The target is an L,D-transpeptidase family protein from Nitratireductor sp. The binding site is a patch of loops and a short helical stretch, rich in aromatic and other hydrophobic side chains.

Target sequence: MRSLLVSVLISFTLSCSAIARDIWVTPPDPVTLVRVIKSQRILELWRGDERIRTYVISLGRNPVGPKSREGDSRTPEGRYFLDFRKSDSVAYKAFHISYPTPAQRAAARAAGESAGGSIMIHGQWDGYGWLGWLMQNYDWTNGCIGLANRDIDEMWDMIGWNTPVEILP

Starting design, an 85-residue minibinder: QIKEFNLDDPMDRAKFEEMMMFFLLLGKVVGKPLSPEIKEKHDKARKELKAVYEKNPTLTLELFEAMHRYTAVLKEAVAEIKANQ

The predicted pose of the binder on its target:
């Protein structure tokens, strides 16, 4: 009875803690595709065949061409997923993009380099919201995709775990 | 996104490069602990840039001068962060 009660409490506590720490609940009727068009500096939210939102974005400081290595300041191109998110980011809120793929990692290794990582869709840095105009109009990131804080707040309520993201030139 | 820069103009290219260096260095410092001395310099430079920008939120020479001063502090901060790794 003691061992069973302790096992049940531990299991229940871990389940409750996992639910409480995982605040990424998929909303009803969620966005089904995030599309980034780098040449247009836009991010689109799609629900099925309907484009429901378009946001202005900033890219990496070297915005032309796909990311191939750590430090190239390029925003990746290709198909990925939004595989986790952080509400306590130094850049307000962030979605993690599943760059690099295994193939990209292998290609970088063959060239003697790291593919990099930690490519996010995120807001503005804490304490620098007053720079909003500059940050919205120039490619200032190390490869991440920057949004206005109000836009990422809206995205936050529409995006479920592992939503596909497509990043086009 | 170089709407307000003519990159064939050397002055505009220098301003653009200053702004890009500023953002690069700031990104390396944001969220990192700094010594009290460097933190004080950083906070002062941030206040100065903010004041200039809020007075005239356009790409003035005064803004780039404040950004240049802040960039110098950011270089110190990055060096400290690297030394502590």
């Amino acid at each position: 009875m003691r061992s069973l009660l302790v096992s049940v409490l531990i299991s229940f506590t871990l389940s409750c803690s996992a639910i409480a720490r995982d605040i990424w609940v998929t909303p009803p009727d969620p966005v089904t595709l995030v599309r980034v068009i780098k040449s247009q500096r836009i991010l689109e939210l799609w629900r099925g065949d309907e484009r429901i939102r378009t946001y202005v974005i900033s890219l990496g400081r070297n915005p032309v061409g796909p990311k191939s290595r750590e430090g190239d300041s390029r925003t990746p191109e290709g198909r990925y997923f939004l595989d986790f998110r952080k509400s306590d980011s130094v850049a307000y809120k962030a979605f993690h993009i599943s760059y690099p793929t295994p193939a990209q990692r292998a290609a970088a290794r063959a060239a003697g380099e790291s593919a990099g990582g930690s490519i996010m869709i995120h807001g503005q840095w804490d304490g620098y919201g007053w720079l909003g105009w500059l940050m919205q109009n120039y490619d200032w990131t190390n490869g991440c995709i920057g949004l206005a804080n109000r836009d990422i707040d809206e995205m936050w309520d529409m995006i479920g775990w592992n939503t596909p993201v497509e990043i086009l030139p | 996104q170089i709407k307000e820069f003519n990159l064939d103009d050397p002055m505009d290219r220098a301003k653009f490069e200053e702004m890009m260096m500023f953002f690069l260095l700031l990104g390396k410092v944001v969220g990192k602990p700094l010594s009290p001395e460097i933190k004080e310099k950083h906070d002062k430079a941030r206040k100065e840039l903010k004041a200039v920008y809020e007075k005239n939120p356009t790409l003035t020479l005064e803004l780039f001068e404040a950004m240049h001063r802040y960039t110098a502090v950011l270089k110190e901060a990055v060096a400290e962060i690297k030394a502590n790794q």

All structures and binding changes here are computed, not measured. Each step applies one or more swaps to the reference, the best binder so far.

## Step 1: K28E

K28E is predicted to leave binding about the same, so the start remains the reference. Neither lysine nor glutamate at this helix 1 position touches the target consistently, which may be why reversing the charge matters little.

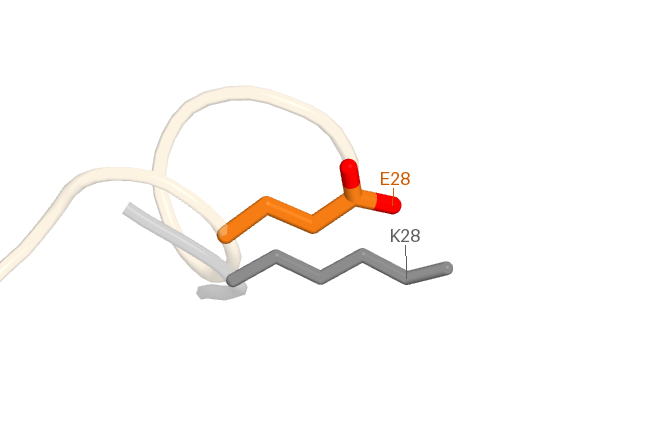
K28E, with the old side chain gray and the new one orange; target residues, blue elsewhere, are too distant to appear. In every panel, a dashed line is a polar contact in that particular model; the description keeps to bonds found in a majority of the models.

## Step 2: E4Q+L26Y

E4Q+L26Y is predicted to impair binding and is dropped. In the reference, loop residue E4 rests on target W133, and helix 1's L26 on target W125 and Y128. The variant cannot be placed reliably, so its contacts offer no explanation.

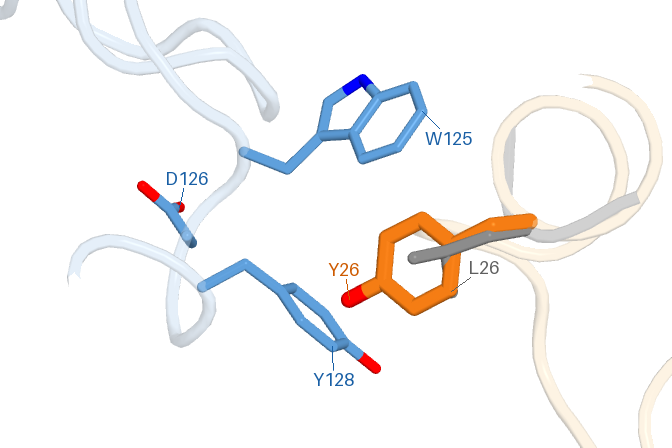
L26Y overlaid on the reference pose, beside target W125, D126 and Y128.

## Step 3: F5L+V30F

The prediction for F5L+V30F is impaired binding, and the reference stands. Both are loop positions: F5 lies against target Y138, and V30 against target V90 and W125. One side chain shrinks and the other grows, but the new pose is too uncertain to blame either.

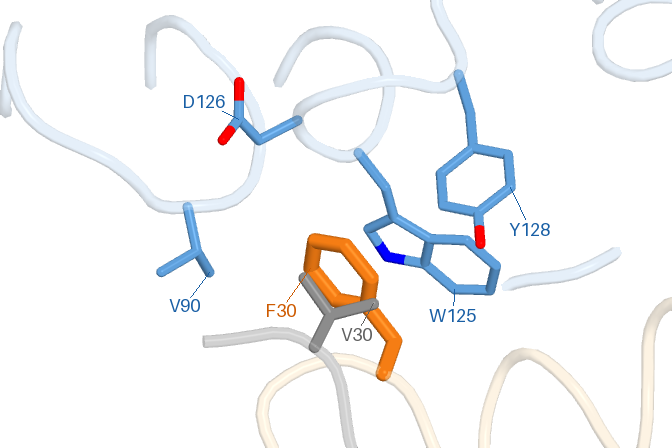
V30F with target V90, W125, D126 and Y128.

## Step 4: F23W

F23W is predicted to improve binding greatly and becomes the reference. On helix 1, phenylalanine touches target M135 and W140. Tryptophan keeps those contacts, reaches target Q124, W125, Y128 and L131, and adds a backbone hydrogen bond with W125. Its larger ring system probably fills a hydrophobic hollow that phenylalanine only partly occupies.

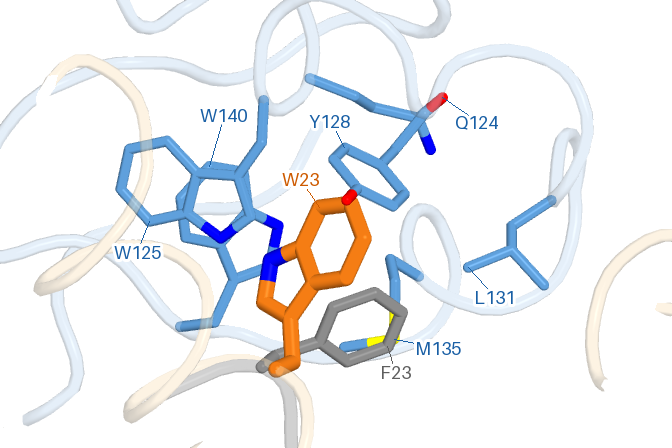
F23W among target Q124, W125, Y128, L131, M135 and W140, with the old binder overlaid on the new pose.

## Step 5: L24Y+L26G

L24Y+L26G, both in helix 1, is predicted to impair binding severely and is discarded. Tyrosine loses L24's light contact with target R61 and W140, while glycine only grazes target W125 and Y128, where L26 sits snugly. Glycine plausibly leaves those rings uncovered and loosens the helix, though either swap could contribute.

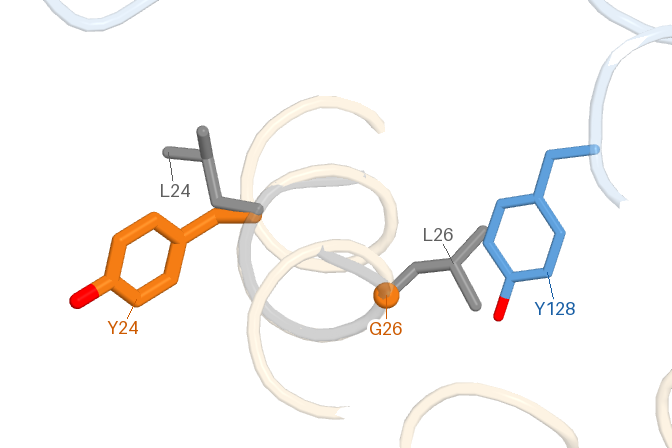
L24Y+L26G with target Y128, the old binder overlaid on the new pose.

## Step 6: R46H+Y70H

With R46H+Y70H, binding is predicted to improve, and both swaps carry forward. On helix 2, H46 still leans on target Y128 but gives up arginine's hydrogen bonds to it and to the target G127 backbone. On helix 3, H70 preserves tyrosine's packing and hydrogen bond with Y128, which binder F22 now also meets. Compact polar rings may fit better around this tyrosine, but the credit belongs to the pair.

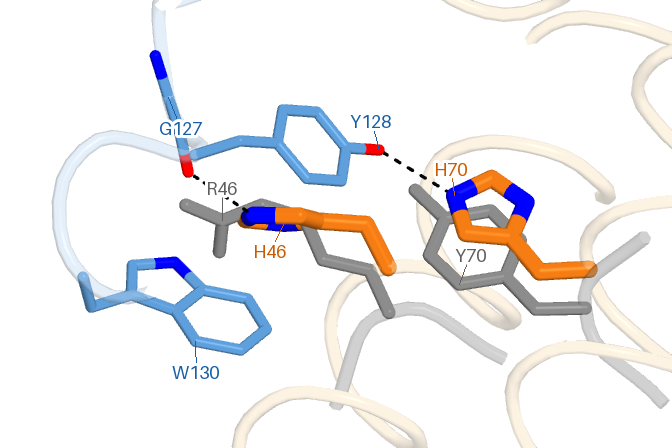
R46H+Y70H with target G127, Y128 and W130.

## Step 7: W23F+H70F

W23F+H70F is predicted to impair binding sharply, so neither swap stays. Position 23 loses target Q124, W125, Y128 and L131 while picking up L134. F70 still touches target Y128, but its ring lacks a polar group for the hydrogen bond. Step 4 suggests that losing tryptophan explains much of the drop.

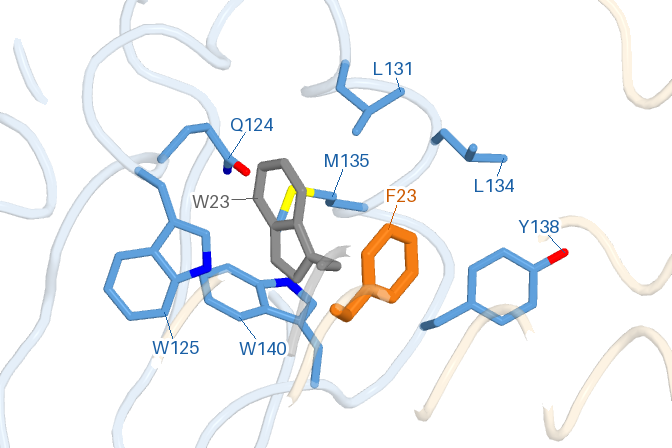
W23F with target Q124, W125, L131, L134, M135, Y138 and W140.

## Step 8: Q1P+F22M

For Q1P+F22M, impaired binding is predicted, and the reference holds. Position 1 has no lasting target contact either way. On helix 1, F22 lies against target Y128, whereas methionine merely brushes target L131. Losing that ring-to-ring contact is a plausible cause.

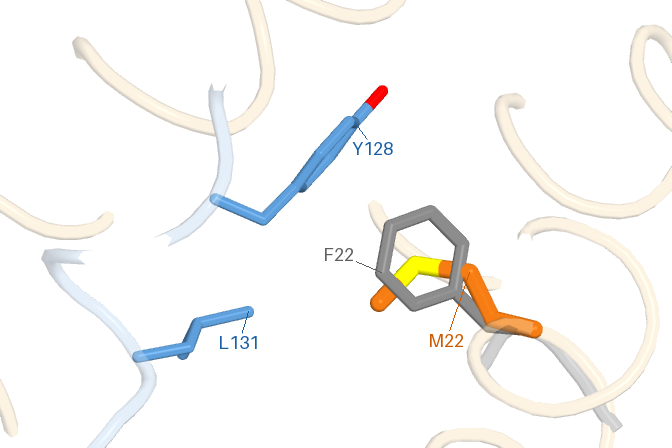
F22M beside target Y128 and L131.

## Step 9: F5Y+M20I

F5Y+M20I is predicted to impair binding and is set aside. Position 5 stays on target Y138, while position 20, in helix 1, shifts from target W140 to Y138. Branched isoleucine may lack methionine's flexible reach, though the added hydroxyl at position 5 could also matter.

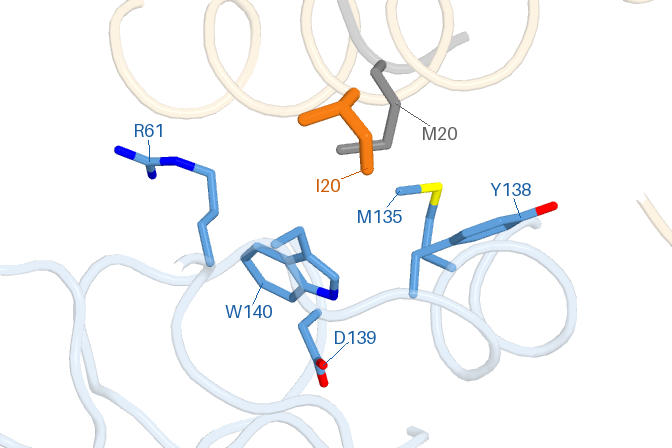
M20I with target R61, M135, Y138, D139 and W140.

## Step 10: L26I+V30H

L26I+V30H brings a large predicted impairment of binding and is not kept. Isoleucine retains leucine's partners, target W125 and Y128. Histidine keeps target V90 but trades W125 for D126. A polar ring may suit this spot poorly, and isoleucine's branching may also alter the fit.

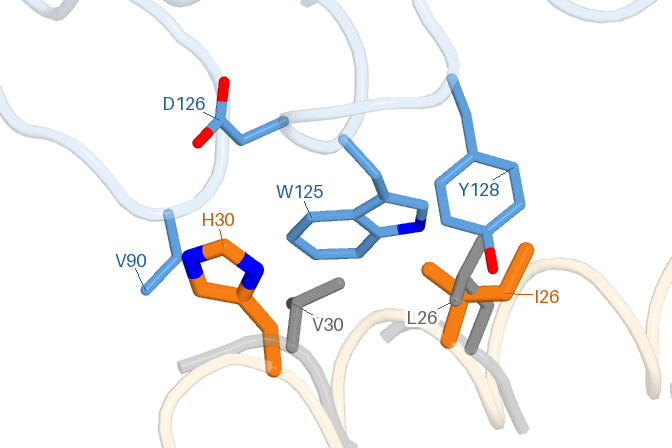
L26I+V30H with target V90, W125, D126 and Y128.

## Step 11: F16L+L59Y

With F16L+L59Y, predicted binding hardly changes, and the reference stays. On helix 1, leucine covers target Y138 as F16 does. In the loop after helix 2, tyrosine loses L59's hold on target W133 and L134. New contacts elsewhere, including a backbone hydrogen bond between binder K3 and target Y138, may compensate.

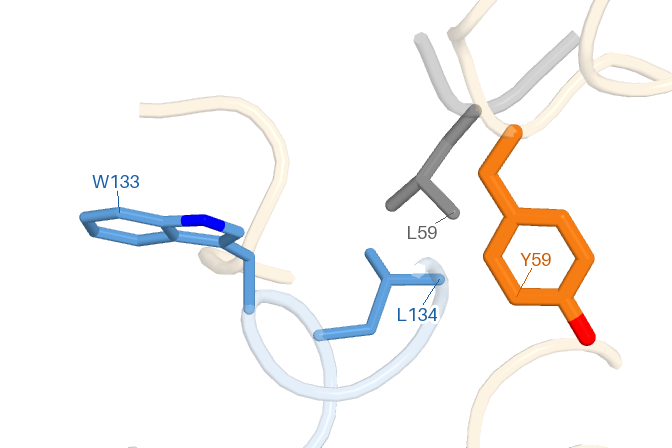
L59Y beside target W133 and L134.

## Step 12: F5A+H46E

F5A+H46E is predicted to impair binding and goes no further. Alanine loses F5's contact with target Y138, while glutamate stays against target Y128 and adds a hydrogen bond to it. The lost aromatic packing, or the cost of partly burying a charge, may outweigh that bond.

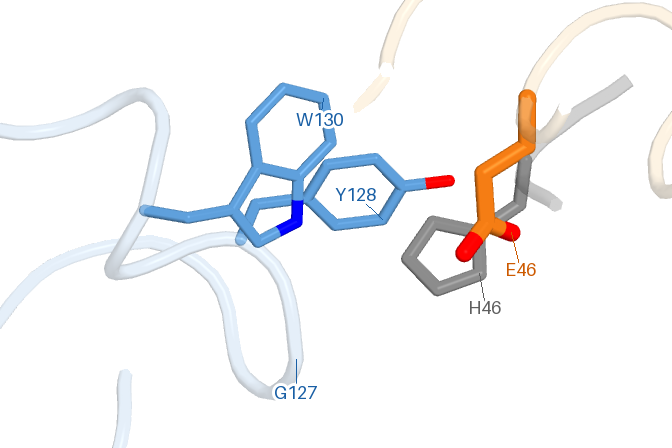
H46E with target G127, Y128 and W130.

## Step 13: F22I+L24M

Under F22I+L24M, binding is predicted to be strongly impaired, so the pair is dropped. Isoleucine loses F22's contact with target Y128. Methionine only skims target R61 and W140, whereas L24 rests against R61. As in step 8, the missing ring at position 22 is a suspect, though it never changes alone.

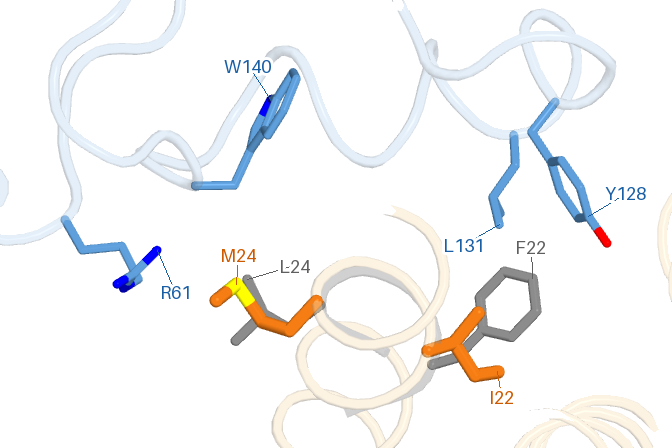
F22I+L24M with target R61, Y128, L131 and W140.

## Step 14: G27W+P57W

G27W+P57W is predicted to impair binding heavily and is rejected. On helix 1, G27 just grazes target W125, while tryptophan presses on W125 and target N142. Loop position 57 only brushes target W133 either way. Despite the added contact, bulk at position 27 may crowd a close approach.

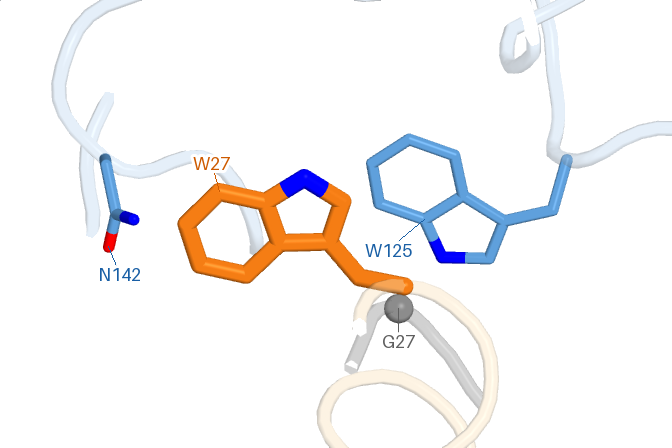
G27W beside target W125 and N142.

## Step 15: G27L+Y53D

For G27L+Y53D, the prediction is greatly impaired binding, and the reference is unchanged. There, G27 sits near target W125, and helix 2's Y53 touches target W130 and W133, hydrogen bonding to the latter. The variant has no dependable pose, so crowding at position 27 remains a guess.

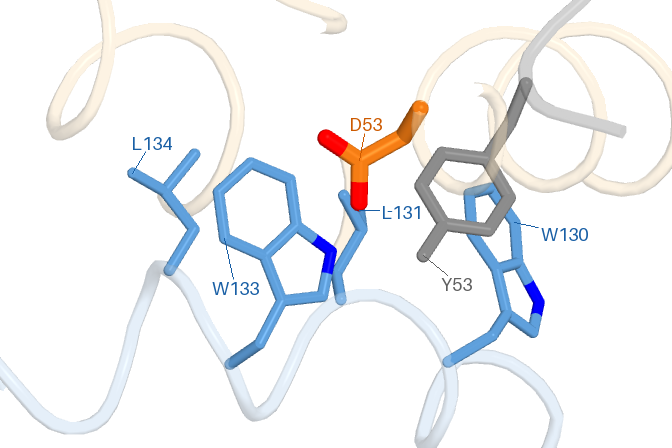
Y53D overlaid on the reference pose, with target W130, L131, W133 and L134.

## Step 16: L26I+V30N

L26I+V30N is predicted to impair binding severely and is discarded. Both original side chains touch target W125, but the variant's placement is uncertain. As in step 10, isoleucine at 26 accompanies a polar residue at 30, so their effects cannot be separated.

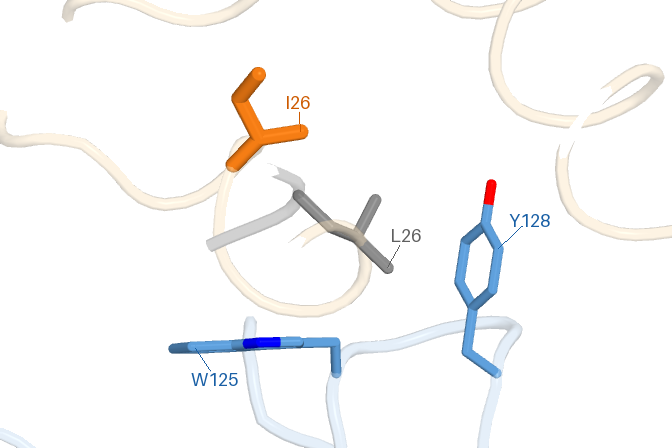
L26I overlaid on the reference pose, beside target W125 and Y128.

## Step 17: K28E+Y53D

K28E+Y53D is predicted to improve binding and becomes the reference. Position 28 still has no stable target contact. Aspartate gives up tyrosine's packing on target W133 but keeps a hydrogen bond to it and contact with target W130. Binder P57 and L63 now settle against W133, perhaps using the freed space.

K28E was neutral in step 1, which hints at Y53D as the contributor, although that was a different reference. The result also points to G27L as the likelier problem in step 15.

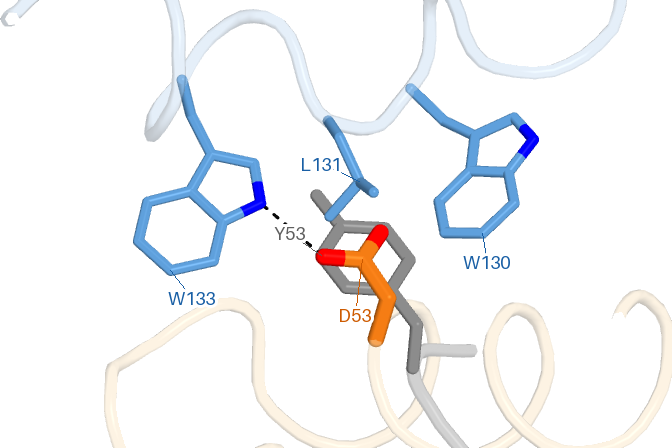
Y53D with target W130, L131, W133 and L134.

## What this target wants

The best design carries F23W+K28E+R46H+Y53D+Y70H. It is predicted to bind far better than the start, with a confidently modelled interface.

Final sequence: QIKEFNLDDPMDRAKFEEMMMFWLLLGEVVGKPLSPEIKEKHDKAHKELKAVDEKNPTLTLELFEAMHRHTAVLKEAVAEIKANQ

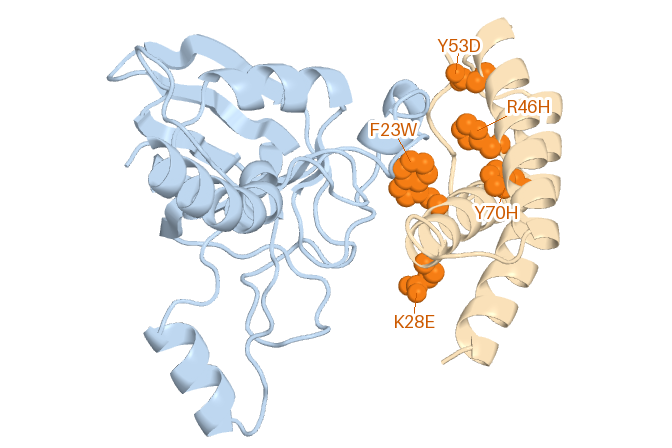
The final complex, with the target pale blue, the binder pale orange and side chains changed from the start as orange spheres.

Above all, the predictions favor tryptophan at binder position 23, spanning target W125, Y128, L131, M135 and W140. Around it, mostly on evidence from paired swaps, they favor hydrophobic support: aromatic F22 on target Y128, L26 and V30 on target W125, M20 on target W140, L24 on target R61 and F5 on target Y138.

On helices 2 and 3, they favor compact side chains that can hydrogen bond: histidines at 46 and 70 beside target Y128, and aspartate at 53 beside target W133.

They argue against bulk at binder position 27, glycine at 26, polar residues at 30 and removing the ring at 22, though each was tried only alongside another swap.